User: I have a 67-residue minibinder designed against a PadR family transcriptional regulator from Evtepia sp.

Target: MKKDAPVPTAARKKKKASPSRFQVSMKKATTEMLTLFLLRQKPMYTYEMIQSIEQLSGGVISFHNLYLATYRLQDDKYIQEAYQELSEDNRTRIYFSITPEGSQYLDQLIQEYRTFTQTIEDIFQREPIDLGETPPLLTTPPE

Starting binder: QSEEEREKAMIEAFLLLLDIIDEYGDTMTPEERRQFRELMLAFLEFMEERNPGAAREVREEYRDFLQ

Backbone model:
Amino acid sequence: MKKDAPVPTAARKKKKASPSRFQVSMKKATTEMLTLFLLRQKPMYTYEMIQSIEQLSGGVISFHNLYLATYRLQDDKYIQEAYQELSEDNRTRIYFSITPEGSQYLDQLIQEYRTFTQTIEDIFQREPIDLGETPPLLTTPPE
Amino acid sequence: QSEEEREKAMIEAFLLLLDIIDEYGDTMTPEERRQFRELMLAFLEFMEERNPGAAREVREEYRDFLQ
Repeated sequence: MKKDAPVPTAARKKKKASPSRFQVSMKKATTEMLTLFLLRQKPMYTYEMIQSIEQLSGGVISFHNLYLATYRLQDDKYIQEAYQELSEDNRTRIYFSITPEGSQYLDQLIQEYRTFTQTIEDIFQREPIDLGETPPLLTTPPE
Repeated sequence: QSEEEREKAMIEAFLLLLDIIDEYGDTMTPEERRQFRELMLAFLEFMEERNPGAAREVREEYRDFLQ
């Protein structure tokens, strides 16, 4: 496959607005799970995975790199380097593949994610919640 | 701390540096950019010995920042 440049997340290559702390945390929390999911489908190189996530998410999830995630997953033996190739324009591509342990870990991560998100949604559906009365403030002490 | 644990910490520090460059590179002052470039080059030299393919990929991806 020929090397392809990243498709910009916008039609024009504008600087991104700074993401909220919530968005940063959610991306960090899901990076490994998304990486493992892609590598369970076929061996892939880093740039290919980034493009796939952006396409699958309709541009909602965009990563600049996955080096930290792939390093940690490899160190934990959940993925391994399958092979390297030189692209048509002489770029090095390192392909990763998922291991059996990585596939089991992904199943565990998906289950944990589904349980956590459902628990949060269940909390939201209980609105309004009776948490009792707020204690009176002690701004005028008794005589 | 073992040599292996120290090596992992250095690699993770380098990969965290790449995340910082991705997130804040456009808002860095010229001096901050120069300092981060020097750090990145030092880490790339370290990485080159351990995983030349990965180091080459990072150099290619961050070419504009490294100039």

How does the starting design sit on the target?

Advisor: It uses its first and third helices. On the first, binder Ile11, Leu15, Leu16 and Leu18 cover a hydrophobic patch formed by target Tyr67, Leu68 and Tyr71. At one end, binder Lys8 and Glu12 form salt bridges with target Asp75 and Arg72; at the other, binder Asp19 and Asp22 hydrogen-bond to target Asn65. The third helix also rests against target Tyr67 and reaches a target strand at Arg91 and Thr92. All structures and binding changes here are computed predictions, not laboratory measurements.

User: Each trial builds on the best design so far, the parent sequence. Is phenylalanine in place of Leu15, together with histidine in place of Glu61, likely to hurt the interaction?

Advisor: No, it is predicted to help, and both substitutions enter the parent sequence. Like the leucine, binder Phe15 lies against target Tyr67, Leu68 and Tyr71, where a ring may suit the two tyrosines. Binder His61, on the third helix, grazes target Tyr67 as the glutamate does, and also His64. The trial cannot separate their contributions.

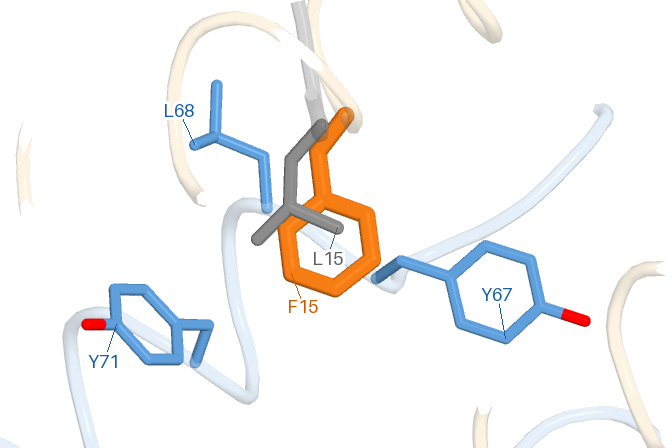
Phenylalanine (orange) in place of binder Leu15 (gray), with target Tyr67, Leu68 and Tyr71 in blue. The close-ups each come from a single predicted structure, whose polar contacts are dashed; the text follows the consensus of the predictions, so the two can differ.

User: Does glutamate in place of Leu16 leave binding unchanged?

Advisor: Yes, predicted binding is about the same, so the parent sequence keeps Leu16. The leucine rests on target Leu68, while glutamate only brushes Leu68 and Arg72. The binder shifts, and its Glu60 gains a hydrogen bond to the backbone of target Thr92, which may offset the lost packing.

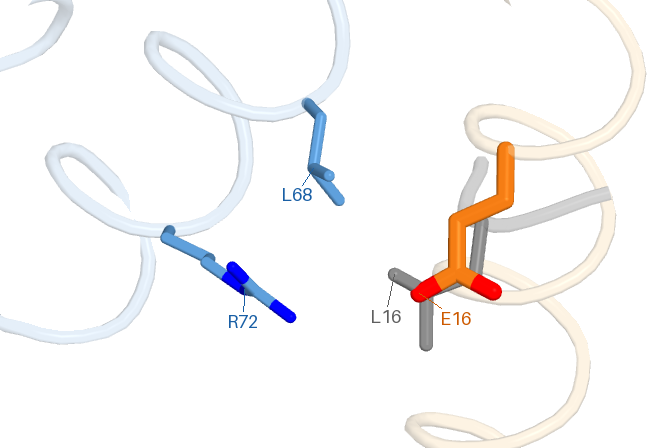
Glutamate in place of binder Leu16, with target Leu68 and Arg72.

User: True or false: relative to the parent sequence, methionine in place of Leu18 would favor binding.

Advisor: False; it is predicted to disfavor binding, and Leu18 stays. Either side chain contacts target Tyr67, but with methionine the binder moves, and new contacts between its Glu60 and target Thr92 do not compensate. Leucine's shape may seat better against the ring.

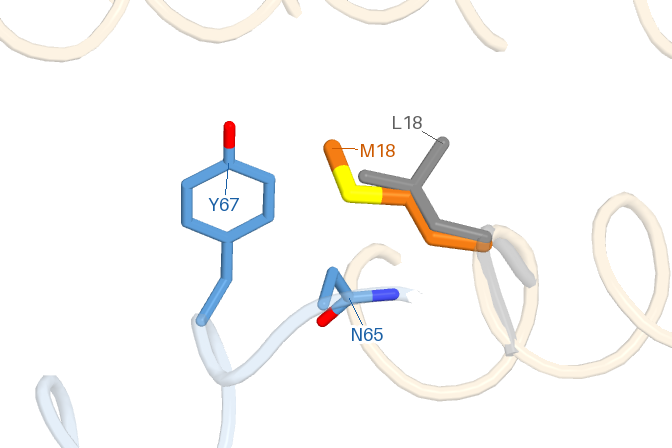
Methionine in place of binder Leu18, with target Asn65 and Tyr67.

User: Hypothetically, would isoleucine in place of Glu57 make binding worse or better?

Advisor: Far worse in the prediction, so Glu57 stays. This third-helix glutamate lies against target Tyr67 and hydrogen-bonds to it. Isoleucine's side chain cannot make that bond, which may explain the loss, but the variant has no reliable placement to inspect.

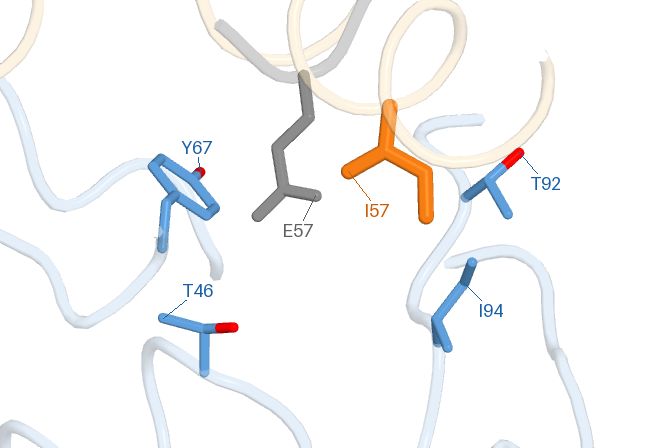
Isoleucine in place of binder Glu57, with target Thr46, Tyr67, Thr92 and Ile94.

User: Does threonine in place of Leu18 leave affinity intact?

Advisor: No, predicted affinity drops sharply, and Leu18 again stays. The variant cannot be placed on the target with confidence. Threonine is shorter and more polar, so it probably covers target Tyr67 poorly. Taken with methionine, this suggests that both hydrophobicity and shape matter here.

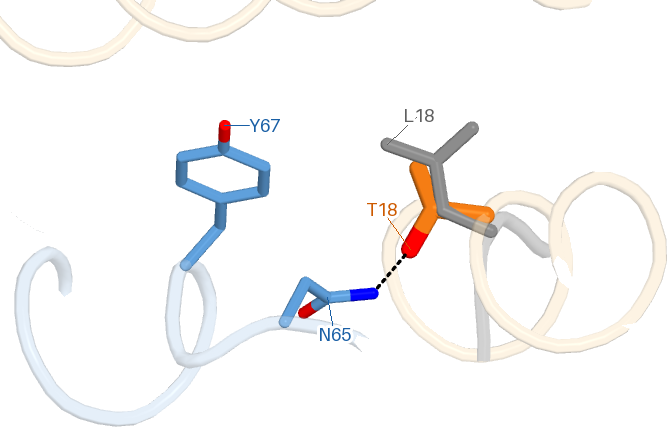
Threonine in place of binder Leu18, with target Asn65 and Tyr67.

User: Is tryptophan in place of Phe15 likely to hurt the interaction?

Advisor: Yes, it is expected to hurt, so Phe15 remains. Tryptophan still meets target Tyr67, Leu68 and Tyr71, but binder Glu12 loses its packing against target Leu68. The larger ring may disturb its neighbors' fit.

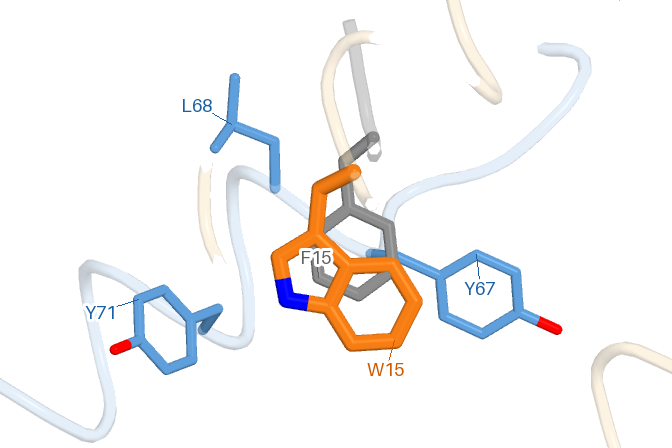
Tryptophan in place of binder Phe15, with target Tyr67, Leu68 and Tyr71.

User: Does tryptophan in place of Ile11, with histidine in place of Asp22, leave binding unchanged?

Advisor: No, computed binding goes down, and neither is kept. Binder position 11 contacts target Tyr71 either way. Binder His22 stays against target His64 and hydrogen-bonds to it, giving up the aspartate's bond to target Asn65, which binder His61 now touches. That lost bond may matter, but either substitution could be responsible.

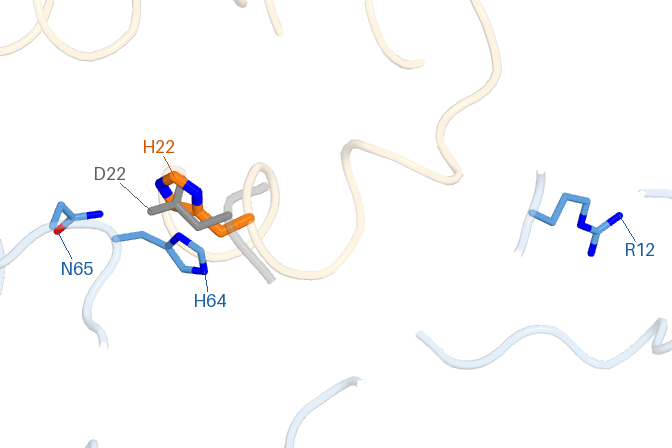
Histidine in place of binder Asp22, with target Arg12, His64 and Asn65.

User: True or false: methionine in place of Glu23, with leucine in place of Val58, would favor binding.

Advisor: False; the pair is predicted to disfavor binding and is dropped. Binder position 23 is peripheral, skimming target Val24 before and His64 after. Binder Leu58 meets target Tyr67 as valine does, but the binder shifts, parting its Leu18 from target Tyr67 and breaking its Tyr62 hydrogen bond to target Asn65. Crowding by leucine is plausible, though it is not tested alone.

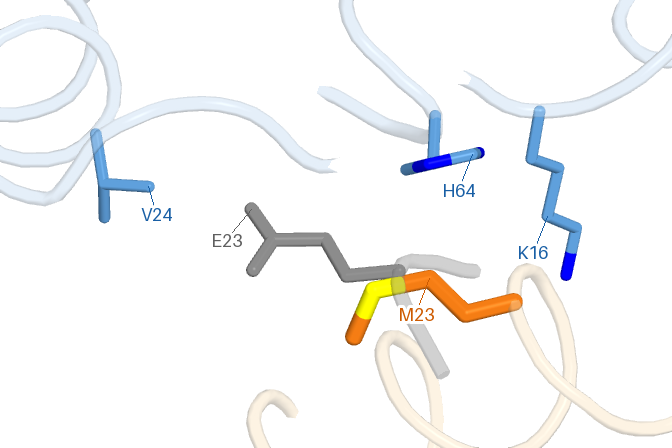
Methionine in place of binder Glu23, with target Lys16, Val24 and His64.

User: Would methionine in place of Phe15 make binding worse or better?

Advisor: Much worse, as modelled, so Phe15 stays. No dependable bound arrangement emerges. Since leucine also sits on target Tyr67, Leu68 and Tyr71, a ring is not essential; methionine may be too slender and flexible to anchor there.

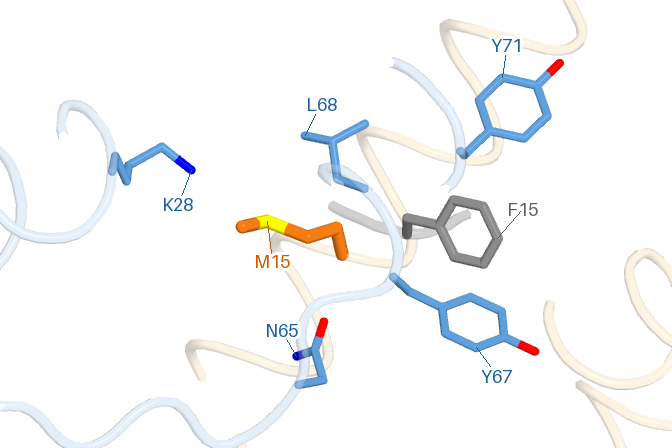
Methionine in place of binder Phe15, with target residues including Tyr67, Leu68 and Tyr71.

User: Does glutamate in place of Gly25 leave affinity where it is?

Advisor: No, predicted affinity increases, and Glu25 joins the parent sequence. The glycine, at the end of the first helix, has no consistent contact with the target. Glutamate forms salt bridges with Arg12 and Lys14 in a basic target loop, so the gain probably comes from extending the interface with complementary charge.

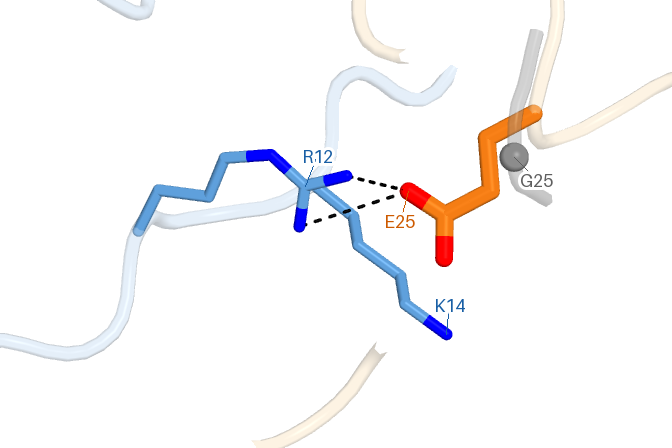
Glutamate in place of binder Gly25, with target Arg12 and Lys14.

User: Is threonine in place of Val58 likely to hurt the interaction?

Advisor: Yes, the modelled interaction weakens, and Val58 remains. Valine presses against target Tyr67, whereas threonine hardly reaches it. The two are similar in size, so exchanging a methyl for a hydroxyl probably costs hydrophobic contact.

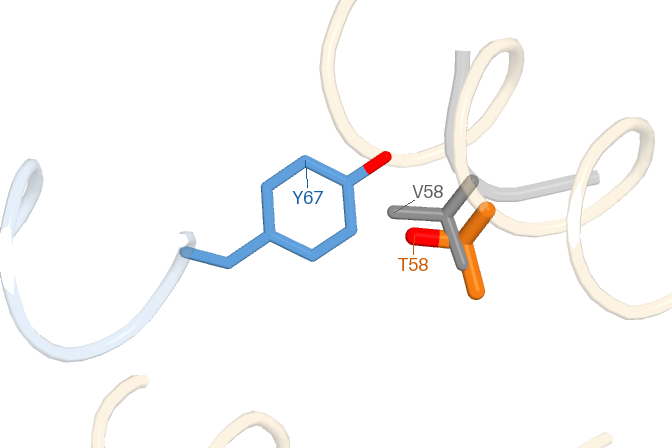
Threonine in place of binder Val58, with target Tyr67.

User: Does tyrosine in place of Ile11, with tryptophan in place of Tyr62, leave binding unchanged?

Advisor: No, predicted binding falls steeply, and neither is adopted. Binder Tyr11 keeps the contact with target Tyr71. Binder Tyr62 lies against target Arg12 and hydrogen-bonds to Asn65; tryptophan loses both interactions and merely grazes target Asn65 and Tyr67. That points toward position 62, without clearing position 11.

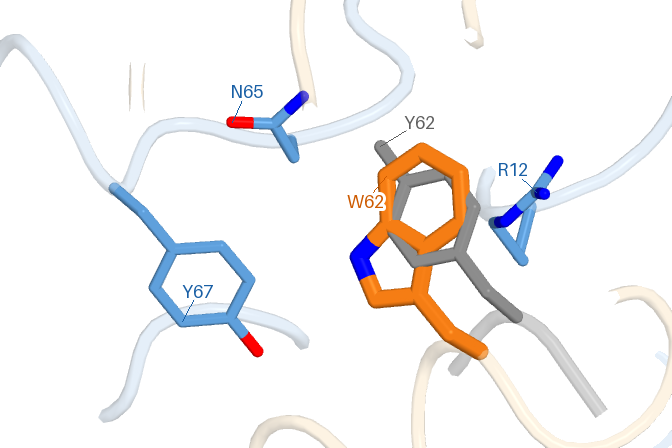
Tryptophan in place of binder Tyr62, with target Arg12, Asn65 and Tyr67.

User: True or false: glutamate in place of Asp22 would favor binding.

Advisor: False; it is expected to disfavor binding, so Asp22 stays. In the parent sequence, the aspartate forms a salt bridge with target Arg12, rests on His64 and hydrogen-bonds to Asn65. Glutamate touches and hydrogen-bonds to target His64 but loses the other partners. The charge is the same, so the extra length seems to misplace the carboxylate.

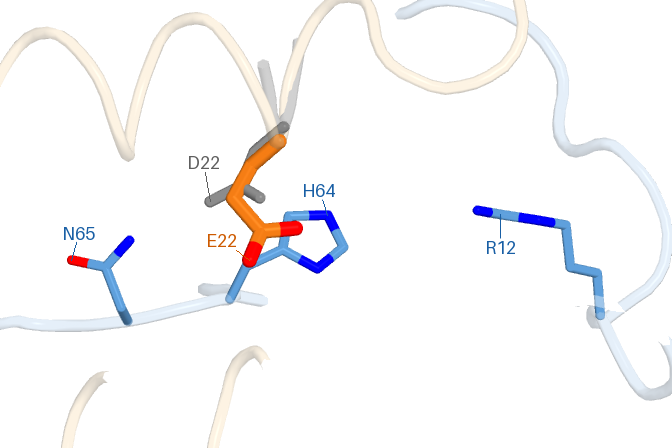
Glutamate in place of binder Asp22, with target Arg12, His64 and Asn65.

User: Hypothetically, would arginine in place of Ala54 make binding worse or better?

Advisor: Better, by prediction, and Arg54 is carried forward. From the third helix, alanine scarcely reaches target Ile94. Arginine lies against target Tyr67, Ile94 and Phe96 and hydrogen-bonds to Thr70, so its long stem and polar tip both appear useful. Binder Glu57 also gains a hydrogen bond to target Thr46, although binder Glu12 comes off target Leu68.

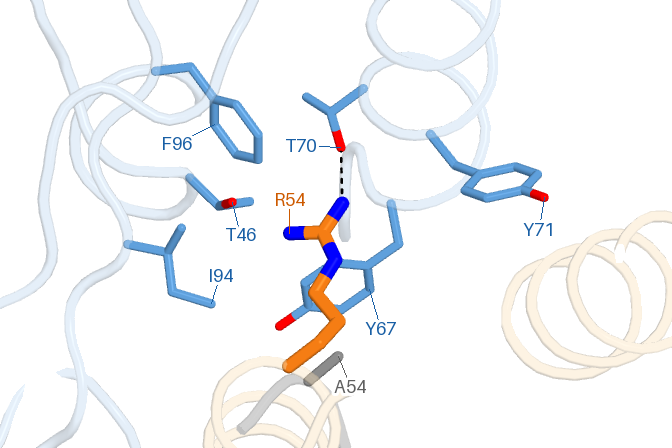
Arginine in place of binder Ala54, with target residues including Tyr67, Thr70, Ile94 and Phe96.

User: Does asparagine in place of Phe15, with glutamine in place of His61, leave affinity intact?

Advisor: No, computed affinity drops greatly, and the parent sequence stands. There, binder Phe15 covers the hydrophobic patch and binder His61 hydrogen-bonds to the backbone of target His64. The variant's placement is too uncertain to give contacts. Small, polar asparagine probably suits the patch poorly, but glutamine may contribute too.

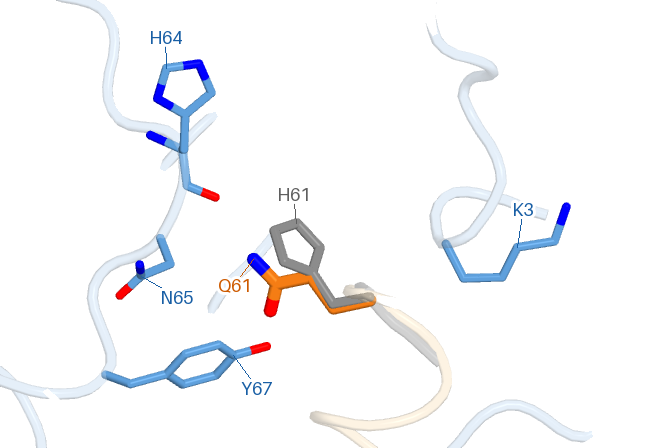
Glutamine in place of binder His61, overlaid on the parent sequence's pose, with target residues including His64, Asn65 and Tyr67.

User: Is serine in place of Asp19 likely to hurt the interaction?

Advisor: Yes, it is predicted to hurt, so Asp19 is retained. Aspartate hydrogen-bonds to target Asn65, while serine, apparently too short, only brushes it. The third helix also loses packing, between binder Arg54 and target Phe96 and between binder Arg56 and target Thr92, though binder Glu12 returns to target Leu68.

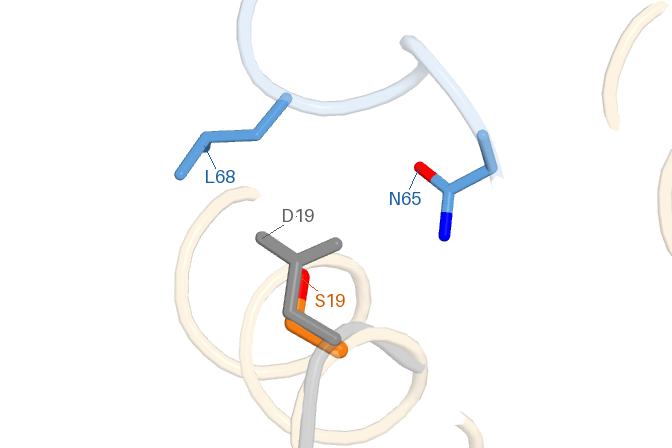
Serine in place of binder Asp19, with target Asn65 and Leu68.

User: Does alanine in place of Gly53 leave binding unchanged?

Advisor: No, predicted binding goes up, and Ala53 enters the parent sequence. Glycine only skims Gln84, Thr92 and Ile94 on the target's strands. Alanine settles against target Ile94, and binder Glu12 regains its packing with target Leu68. The added methyl may both fill a small gap and steady the third helix.

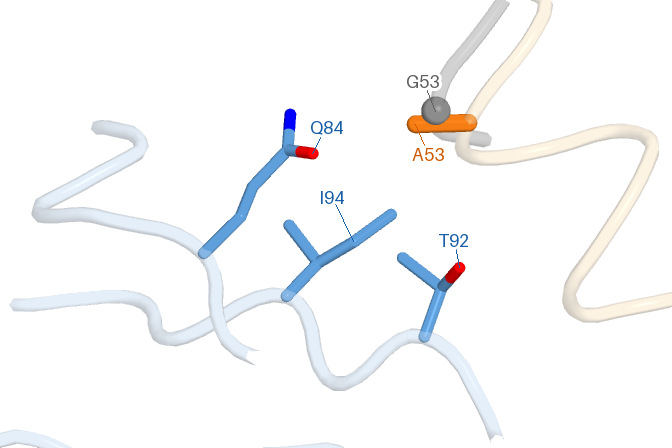
Alanine in place of binder Gly53, with target Gln84, Thr92 and Ile94.

User: Which design is best overall?

Advisor: The best predicted binder is: QSEEEREKAMIEAFFLLLDIIDEYEDTMTPEERRQFRELMLAFLEFMEERNPARAREVREHYRDFLQ

It carries Phe15, Glu25, Ala53, Arg54 and His61. Its predicted binding is far better than the starting design's, and its interface is modelled with confidence.

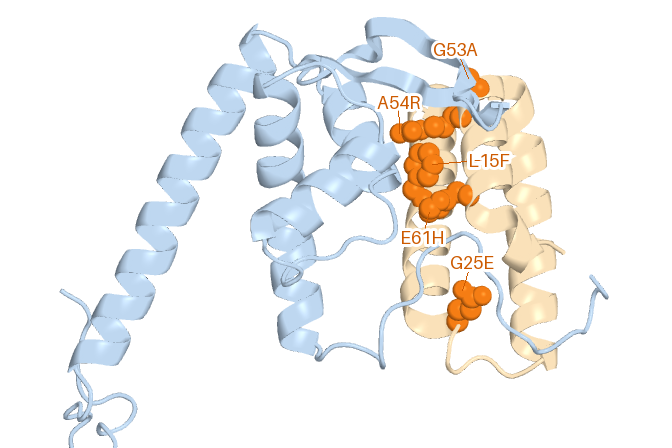
The final complex, with the target pale blue, the binder pale orange and the side chains that differ from the start as orange spheres.

User: What does this target want from a binder?

Advisor: The predictions favor closely fitted hydrophobic side chains on target Tyr67, Leu68 and Tyr71, especially binder Phe15, Leu18 and Val58, with Glu57 as a polar neighbor. Beside these, they favor hydrogen bonds to target Asn65 from binder Asp19, Asp22 and Tyr62.

They also reward new contacts where small residues leave room: binder Glu25 for target Arg12 and Lys14, binder Ala53 for target Ile94, and the long, polar-tipped binder Arg54 for target Tyr67, Thr70, Ile94 and Phe96. Binder position 16 is more forgiving and tolerates glutamate.

In the binder, the predictions disfavor methionine at 15 or 18, tryptophan at 15, threonine at 18 or 58, isoleucine at 57, serine at 19 and glutamate at 22. Around target Tyr67 and Asn65, matching hydrophobicity or charge appears insufficient unless the side chain's length and shape fit as well.